At the heart of this site on Immunity protein 50 is an aspartate, held by the backbone of a nanobody's CDR2 loop. All structures and changes in binding here come from a computer model's assessment of predicted interfaces, not from measurement.

Target sequence: MISHAELVESIFGYWPEFSDGRIEFFSFEQPGIVCLRIFYIDSNIQKAAAVSLRFTGVIDIDLSEVLSENVIDVLSVSSTSPAIVTIEGCYGLCGTFKCTSAEVTSVVPNNSFKADGYAAA

Starting nanobody: EVQLVESGGGLVQPGGSLRLSCAASGRTDGTTRMGWYRQAPGKGRELVAGIGTRGGRTGYADSVKGRFTISRDNAKNTLYLQMNSLRPEDTAVYYCAFRTRDETGGTVTTYTYWGQGTLVTVSS

Modelled complex:
Amino acid sequence: MISHAELVESIFGYWPEFSDGRIEFFSFEQPGIVCLRIFYIDSNIQKAAAVSLRFTGVIDIDLSEVLSENVIDVLSVSSTSPAIVTIEGCYGLCGTFKCTSAEVTSVVPNNSFKADGYAAA
Amino acid sequence: EVQLVESGGGLVQPGGSLRLSCAASGRTDGTTRMGWYRQAPGKGRELVAGIGTRGGRTGYADSVKGRFTISRDNAKNTLYLQMNSLRPEDTAVYYCAFRTRDETGGTVTTYTYWGQGTLVTVSS
Repeated sequence: MISHAELVESIFGYWPEFSDGRIEFFSFEQPGIVCLRIFYIDSNIQKAAAVSLRFTGVIDIDLSEVLSENVIDVLSVSSTSPAIVTIEGCYGLCGTFKCTSAEVTSVVPNNSFKADGYAAA
Repeated sequence: EVQLVESGGGLVQPGGSLRLSCAASGRTDGTTRMGWYRQAPGKGRELVAGIGTRGGRTGYADSVKGRFTISRDNAKNTLYLQMNSLRPEDTAVYYCAFRTRDETGGTVTTYTYWGQGTLVTVSS
């Protein structure tokens, strides 16, 4: 369960798997905090936003292949406890970690995007 | 286990084109990403192009954007790299790679299977 998921759903009408999402920010902080900001576009409805996610109680980090550009194929958060966060990157960052809490901390809409600026937009 | 066999490398003049193929066999379920890496003489291996298995999205290194296209044929279990407008700096051994993930019992195991590579030489 992701706290404040409605902030994302109010923009897109659904909870996305963040396909073609570009990771703009990634951080790890002790004790076990991971933050991501993802720029996601749904070109079918012409909506885009930078979505910030915060994960706490993070353990068992198995992340690899961080590059200068990191493009998501699928990002998912399991319904288990602890939850398994999976990043299936098509380019760059891939892997998994577990967390006890996941939340949306910010959603910043972007109305001036061009869909062709990303690999599969 | 996955076995990967690349083909299509060769000698080509600058500005030319080549199409690489990667035939995959064995157990390919669990593959999350398929990609092409390259390694030039005296340099590290770099990811050139990737395609995700579930969403099918693609990504490219800046040095090849607009010139290279990754694609797949699921029926033939084959990954392709179309390389256009080739430059001398594209000279490298190109490797096909399949990244797999297994989540048995809440435990995540990842592994990358590699082909043997195919040489691409771009020289006048």

Numbering runs sequentially along each chain, not by an antibody scheme. The aspartate is the target's Asp73, and the target's Glu65 and Glu88 form salt bridges with binder arginines. Every mutation is in the binder, and each mutant is built from and compared with the parent, the best design so far.

## Mutant 1

Do Arg99 to Tyr and Gly106 to Val weaken or strengthen the grip?

Prediction: They weaken it greatly, leaving no reliable pose. In the parent's CDR3, Arg99 hydrogen-bonds to the target's Ser64 and lies against its Cys94, while Gly106 grazes its Ile84 and Lys98. These contacts do not reveal which mutation is responsible.

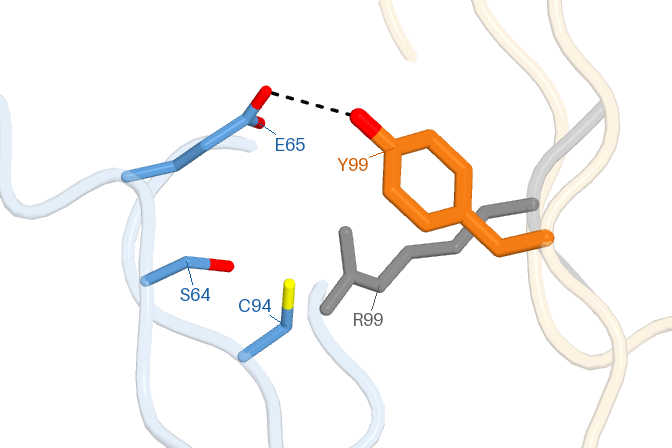
Arg99 to Tyr near the target's Ser64, Glu65 and Cys94, with the old side chain gray, the new one orange and target residues blue. These views use one predicted model apiece and draw its polar contacts as dashes; some don't hold up in repeat predictions, and the text doesn't count them.

## Mutant 2

Does Arg101 to Ile make the binder stick better?

Prediction: Yes, binding improves. This CDR3 arginine rests on the target's Thr86 and pairs with its Glu88, whereas isoleucine only brushes the target's Thr86 and Thr96. The salt bridge is evidently dispensable, and a compact, uncharged side chain may suit these threonines better. This mutant becomes the parent.

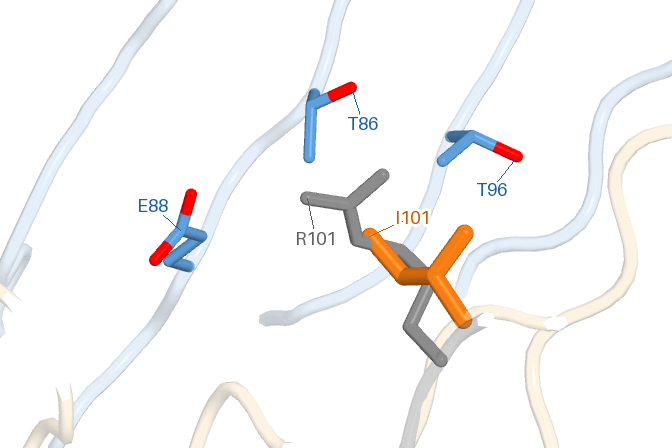
Arg101 to Ile near the target's Thr86, Glu88 and Thr96.

## Mutant 3

Would Thr32 to Ile with Gly50 to Phe be an upgrade?

Prediction: No, a large downgrade, with no dependable pose. Thr32 in CDR1 sits against the target's Glu88, and Gly50 in CDR2 just reaches its Cys90. A phenyl ring may not fit there, though either mutation could be at fault.

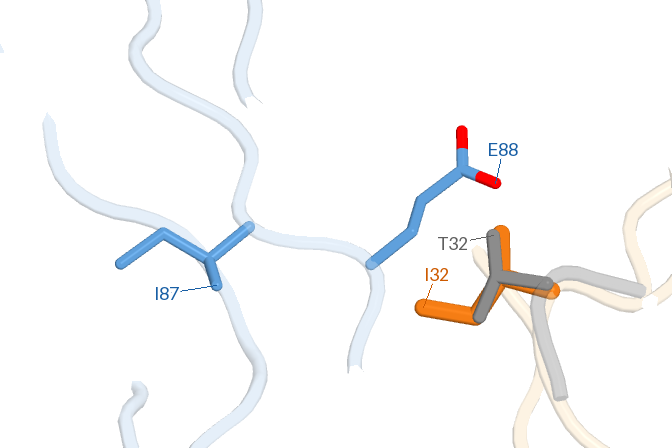
Thr32 to Ile near the target's Ile87 and Glu88.

## Mutant 4

Is the grip weaker or stronger with Arg99 to Phe and Thr112 to Tyr?

Prediction: Stronger. Phe99 gives up arginine's bonds to the target's Ser64 and Glu65, but covers its Gly95 as well as Cys94. Nearby in CDR3, Thr112 has no lasting contact, whereas Tyr112 lies against the target's Glu65 and hydrogen-bonds to it. The rings plausibly share the work, one covering surface and the other satisfying the acid. Both are carried forward.

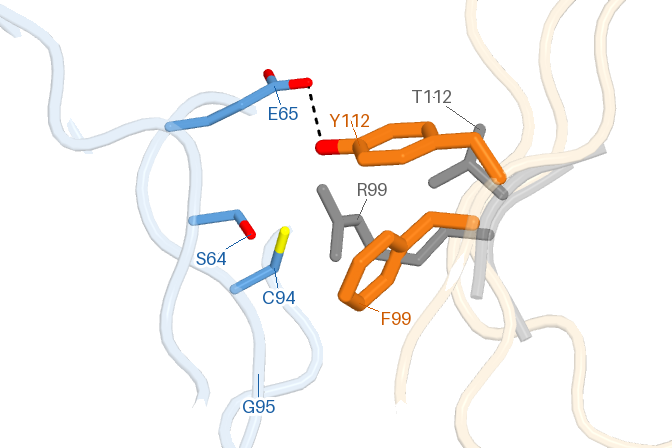
Arg99 to Phe and Thr112 to Tyr near the target's Ser64, Glu65, Cys94 and Gly95.

## Mutant 5

Does Thr53 to His help the binder stick?

Prediction: No, binding worsens. Thr53 in CDR2 only skims the target's Asp73. His53 gains a backbone hydrogen bond to it, but the binder's Gly56 loses its own, and Arg57 leaves the target's Ser19. The larger side chain seems to shift the loop.

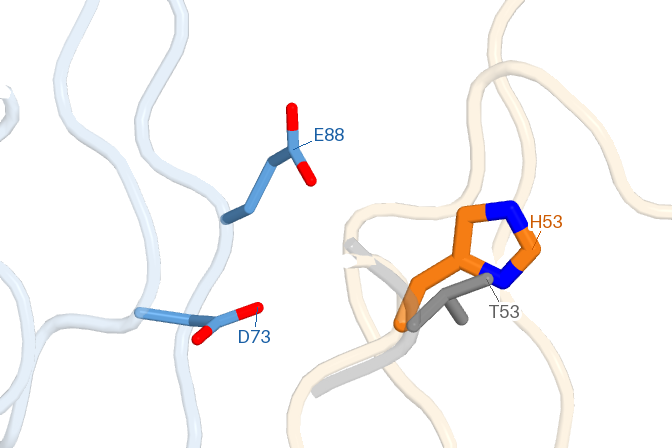
Thr53 to His near the target's Asp73 and Glu88.

## Mutant 6

Suppose we swap in Arg54 to Met and Arg57 to Ser. Is that an upgrade?

Prediction: No, more of a wash. Met54 keeps the backbone bond to the target's Asp73 but loses arginine's contacts with its Val74 and Glu88. Ser57 adds hydrogen bonds to the target's Ser19, Asp73 and Asp20 backbone, where arginine's side chain only packs. Gains and losses in CDR2 may cancel, and the parent stays.

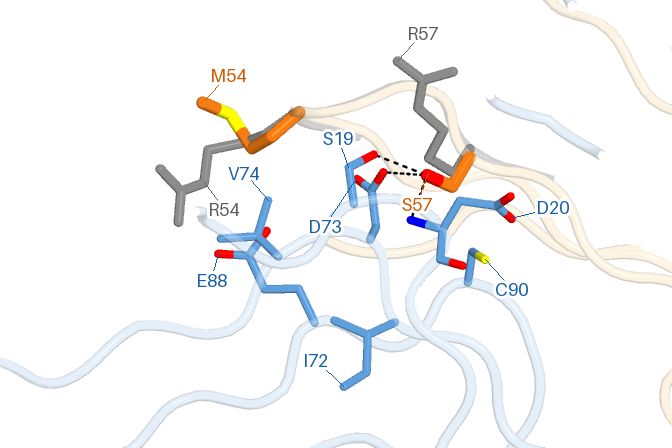
Arg57 to Ser and Arg54 to Met near the target's Ser19, Asp20, Asp73, Val74 and Glu88.

## Mutant 7

Do Gly56 to Ala and Tyr112 to Arg loosen or tighten the grip?

Prediction: They loosen it. Ala56 loses glycine's backbone bond to the target's Asp73, as does the binder's Arg57. Arg112 leaves the target's Glu65 for a salt bridge with its Asp62 and a hydrogen bond to its Ser64, which apparently do not make up for the losses.

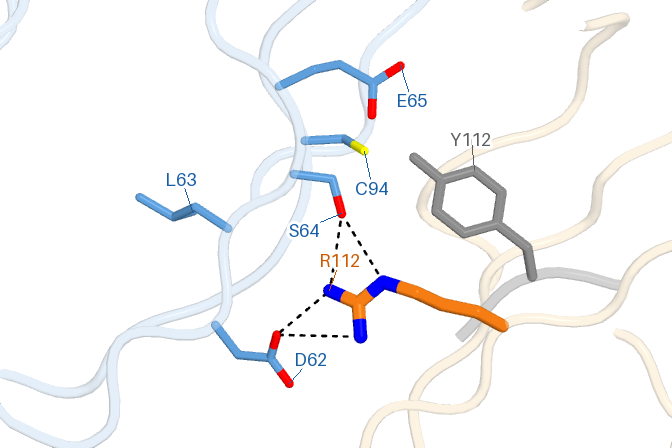
Tyr112 to Arg near the target's Asp62, Ser64 and Glu65.

## Mutant 8

Does the binder stick better with Thr58 to Trp?

Prediction: No, far worse, and no credible pose emerges. Thr58 in CDR2 lightly touches the target's Val71 and Cys90. Slight contact need not mean spare room, and tryptophan is probably too bulky.

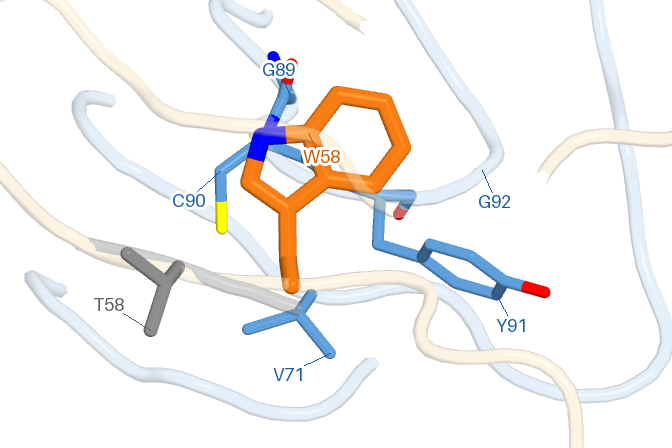
Thr58 to Trp, laid onto the parent's pose, near the target's Val71, Cys90 and Tyr91.

## Mutant 9

Would Gly52 to Asp with Tyr112 to Val count as an upgrade?

Prediction: No, a steep downgrade, without a trustworthy pose. Gly52 in CDR2 lies close to the target's Asp73 and Cys90, where a side chain could crowd the loop and an acid would face like charge. Valine also lacks the hydroxyl that Tyr112 offers the target's Glu65.

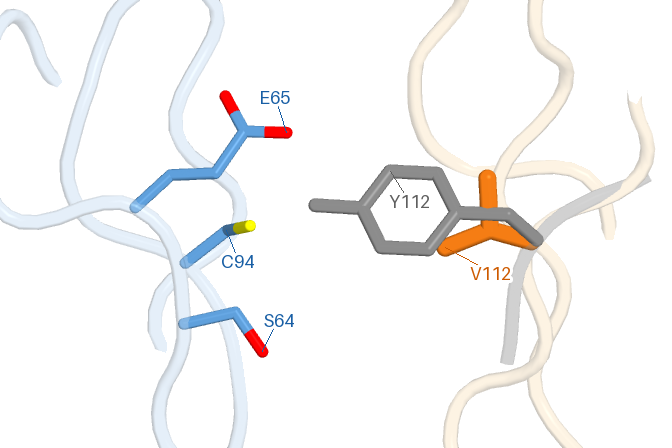
Tyr112 to Val, laid onto the parent's pose, near the target's Ser64, Glu65 and Cys94.

## Mutant 10

Do Arg54 to Met and Thr109 to Leu weaken or strengthen the hold?

Prediction: They weaken it. Met54 now only grazes the target's Asp73, Val74 and Glu88, losing the backbone bond and salt bridge. Leu109 in CDR3 drops threonine's faint contact with the target's Asp62. Ser57 may have compensated for methionine in mutant 6, or leucine may be the cost here.

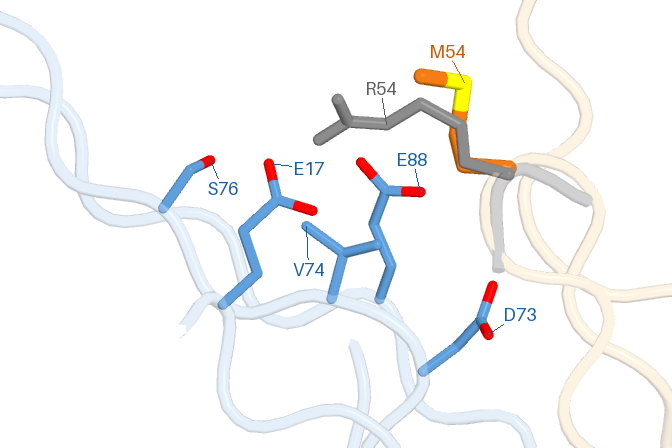
Arg54 to Met near the target's Asp73, Val74 and Glu88.

## Mutant 11

Do Gly55 to Thr and Tyr112 to Asn improve binding?

Prediction: No, they make it worse. Thr55 adds side-chain hydrogen bonds to the target's Ser19 and Asp73, but the binder's Gly56 and Arg57 lose their backbone bonds to that aspartate. Asn112, probably too short, loses tyrosine's hold on the target's Glu65.

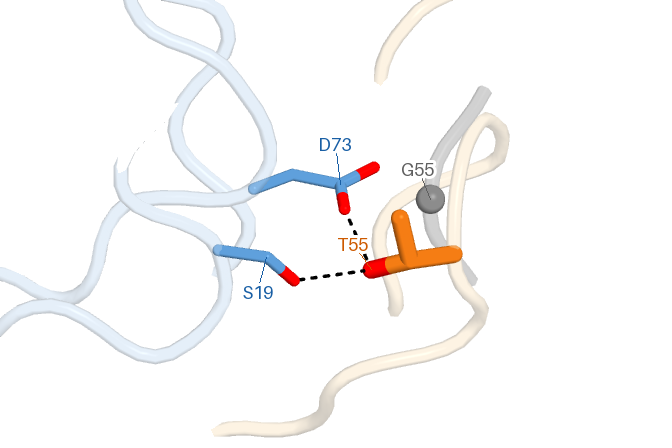
Gly55 to Thr near the target's Ser19 and Asp73.

## Mutant 12

Suppose we try Gly56 to Ser and Gly106 to Ile. Is that a step up?

Prediction: No, a step down. Ser56 keeps the backbone bond to the target's Asp73, and Ile106 turns a passing contact with its Lys98 into a backbone bond. Elsewhere, the binder's Arg33 loses its bond to the target's Gly89, and framework Leu47 leaves the target's Leu67. The contacts give no clear cause.

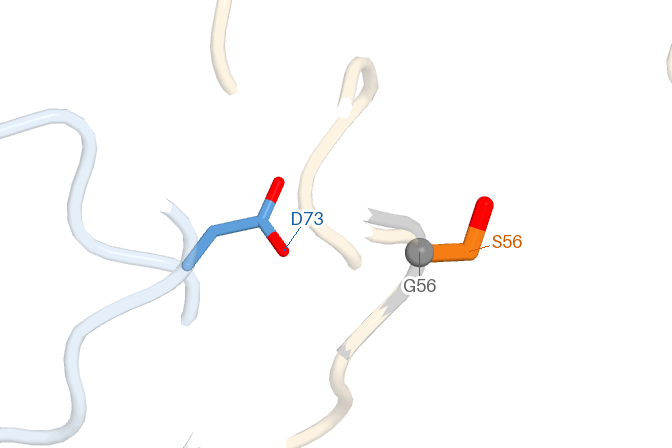
Gly56 to Ser near the target's Asp73.

## Mutant 13

Is the grip looser or tighter with Thr32 to Asn and Gly52 to Met?

Prediction: Far looser, with no settled pose. In the parent, Thr32 rests on the target's Glu88, and Gly52 skims its Asp73 and Cys90. Methionine is uncharged, so lack of room at position 52 could explain both this result and mutant 9, though neither tests it alone.

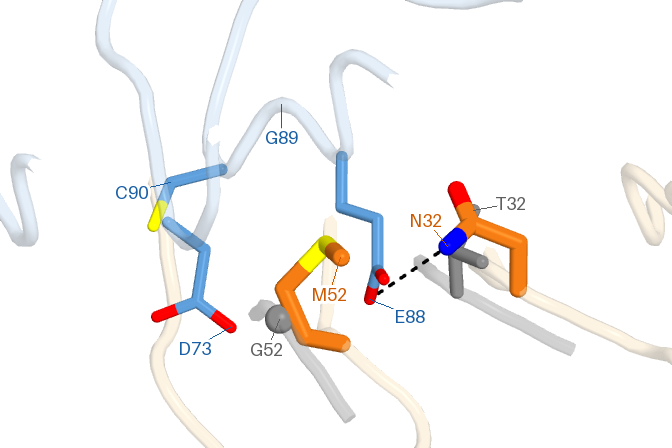
Gly52 to Met and Thr32 to Asn near the target's Asp73, Glu88, Gly89 and Cys90.

## Mutant 14

Do Arg33 to Lys and Arg54 to Lys make the binder stick better?

Prediction: No, binding is much worse and the pose is uncertain. Arg33 in CDR1 pairs with the target's Glu65, lies on its Cys90 and bonds to its Gly89 and Gly92 backbone. Arg54 pairs with the target's Glu88. Lysine keeps the charge, but probably cannot match the spread of hydrogen bonds from arginine's flat, forked tip.

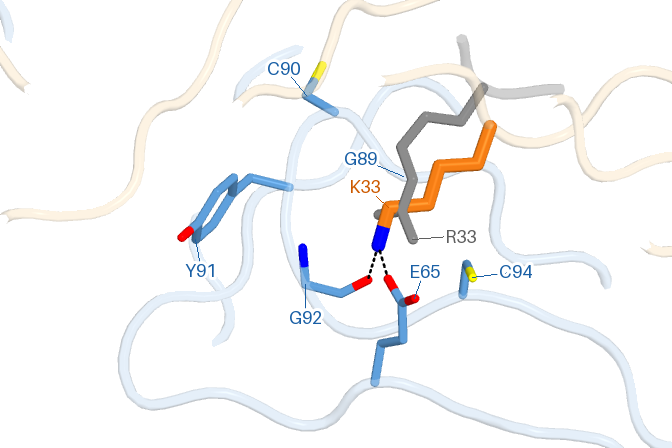
Arg33 to Lys near the target's Glu65, Gly89, Cys90 and Gly92.

## Mutant 15

Would Arg33 to Asn with Ile101 to Arg be an upgrade?

Prediction: No, a severe downgrade, with no convincing pose. Asparagine lacks the reach and charge that Arg33 brings to the target's Glu65. Ile101, which covers the target's Gly95 and Thr96, reverts to a residue the starting pose accommodates, so suspicion falls mainly on position 33.

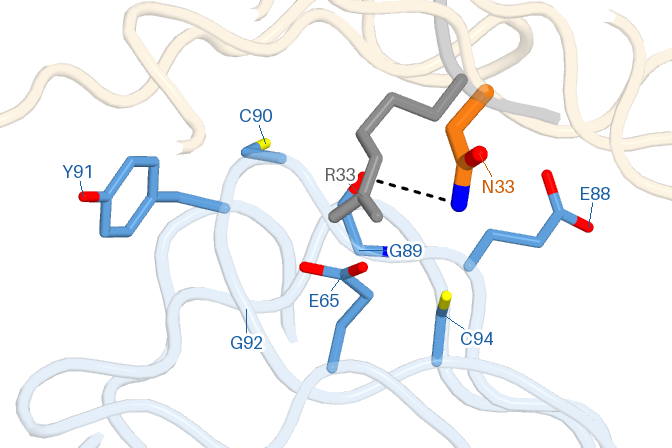
Arg33 to Asn near the target's Glu65, Gly89, Cys90 and Gly92.

## Mutant 16

Do Thr31 to Val and Thr109 to Ser weaken or strengthen the grip?

Prediction: They strengthen it. Position 31 in CDR1 makes no lasting target contact before or after, and Ser109, like threonine, only brushes the target's Asp62. The contacts do not explain the gain. Both mutations enter the parent.

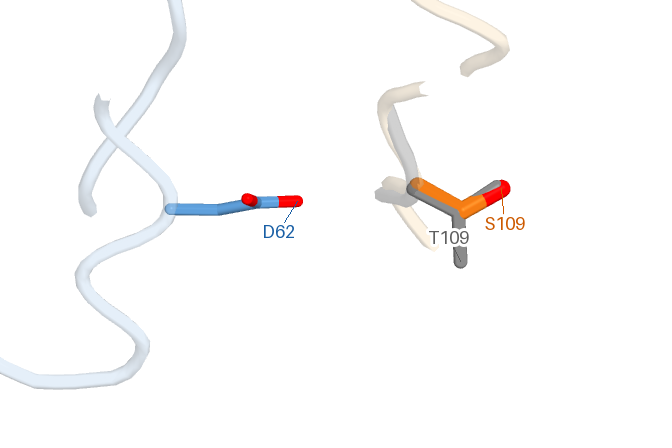
Thr109 to Ser near the target's Asp62.

## Mutant 17

Does the binder stick better with Arg54 to Tyr and Phe99 to Tyr?

Prediction: No, binding worsens. Tyr54 retains the contacts with the target's Asp73 and Val74 but cannot form the salt bridge to its Glu88. Tyr99 covers the target's Cys94 and Gly95 as phenylalanine does. The missing charge is a plausible cause, though it is not isolated.

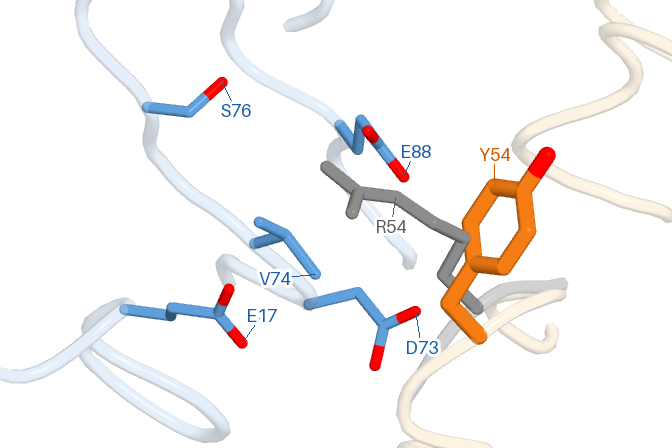
Arg54 to Tyr near the target's Asp73, Val74 and Glu88.

## What the target wants

The best design is mutant 16, carrying Thr31 to Val, Arg99 to Phe, Arg101 to Ile, Thr109 to Ser and Thr112 to Tyr. Its modelled interface is confident, and it is predicted to bind far better than the start.

Final nanobody: EVQLVESGGGLVQPGGSLRLSCAASGRTDGVTRMGWYRQAPGKGRELVAGIGTRGGRTGYADSVKGRFTISRDNAKNTLYLQMNSLRPEDTAVYYCAFFTIDETGGTVSTYYYWGQGTLVTVSS

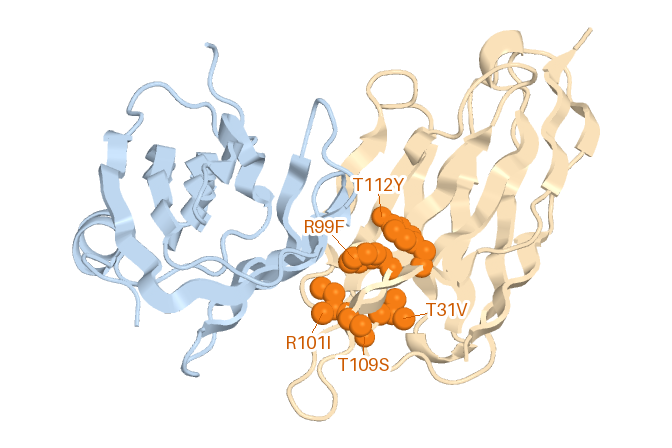
The final complex, with the target pale blue, the binder pale orange and side chains that differ from the start as orange spheres.

The predictions favor a CDR2 whose backbone, from positions 54 to 57, cradles the target's Asp73. They favor arginine at binder position 33 for the target's Glu65 and Gly92 backbone and, less firmly, at 54 for its Glu88. In CDR3, they favor hydrophobic Phe99 and Ile101 over the target's Cys94 to Thr96, and Tyr112 joining framework Tyr37 at the target's Glu65. Framework Leu47 and Lys65 keep their contacts with the target's Tyr91 and Glu69, respectively, but are untested.

The predictions disfavor added bulk at binder positions 53 and 58. Evidence from paired mutations also argues for keeping Thr32 and the glycines at 50, 52, 55 and 56. Avoid adding charge merely because the site is acidic: in these models, a salt bridge or an extra hydrogen bond does not by itself make a better binder.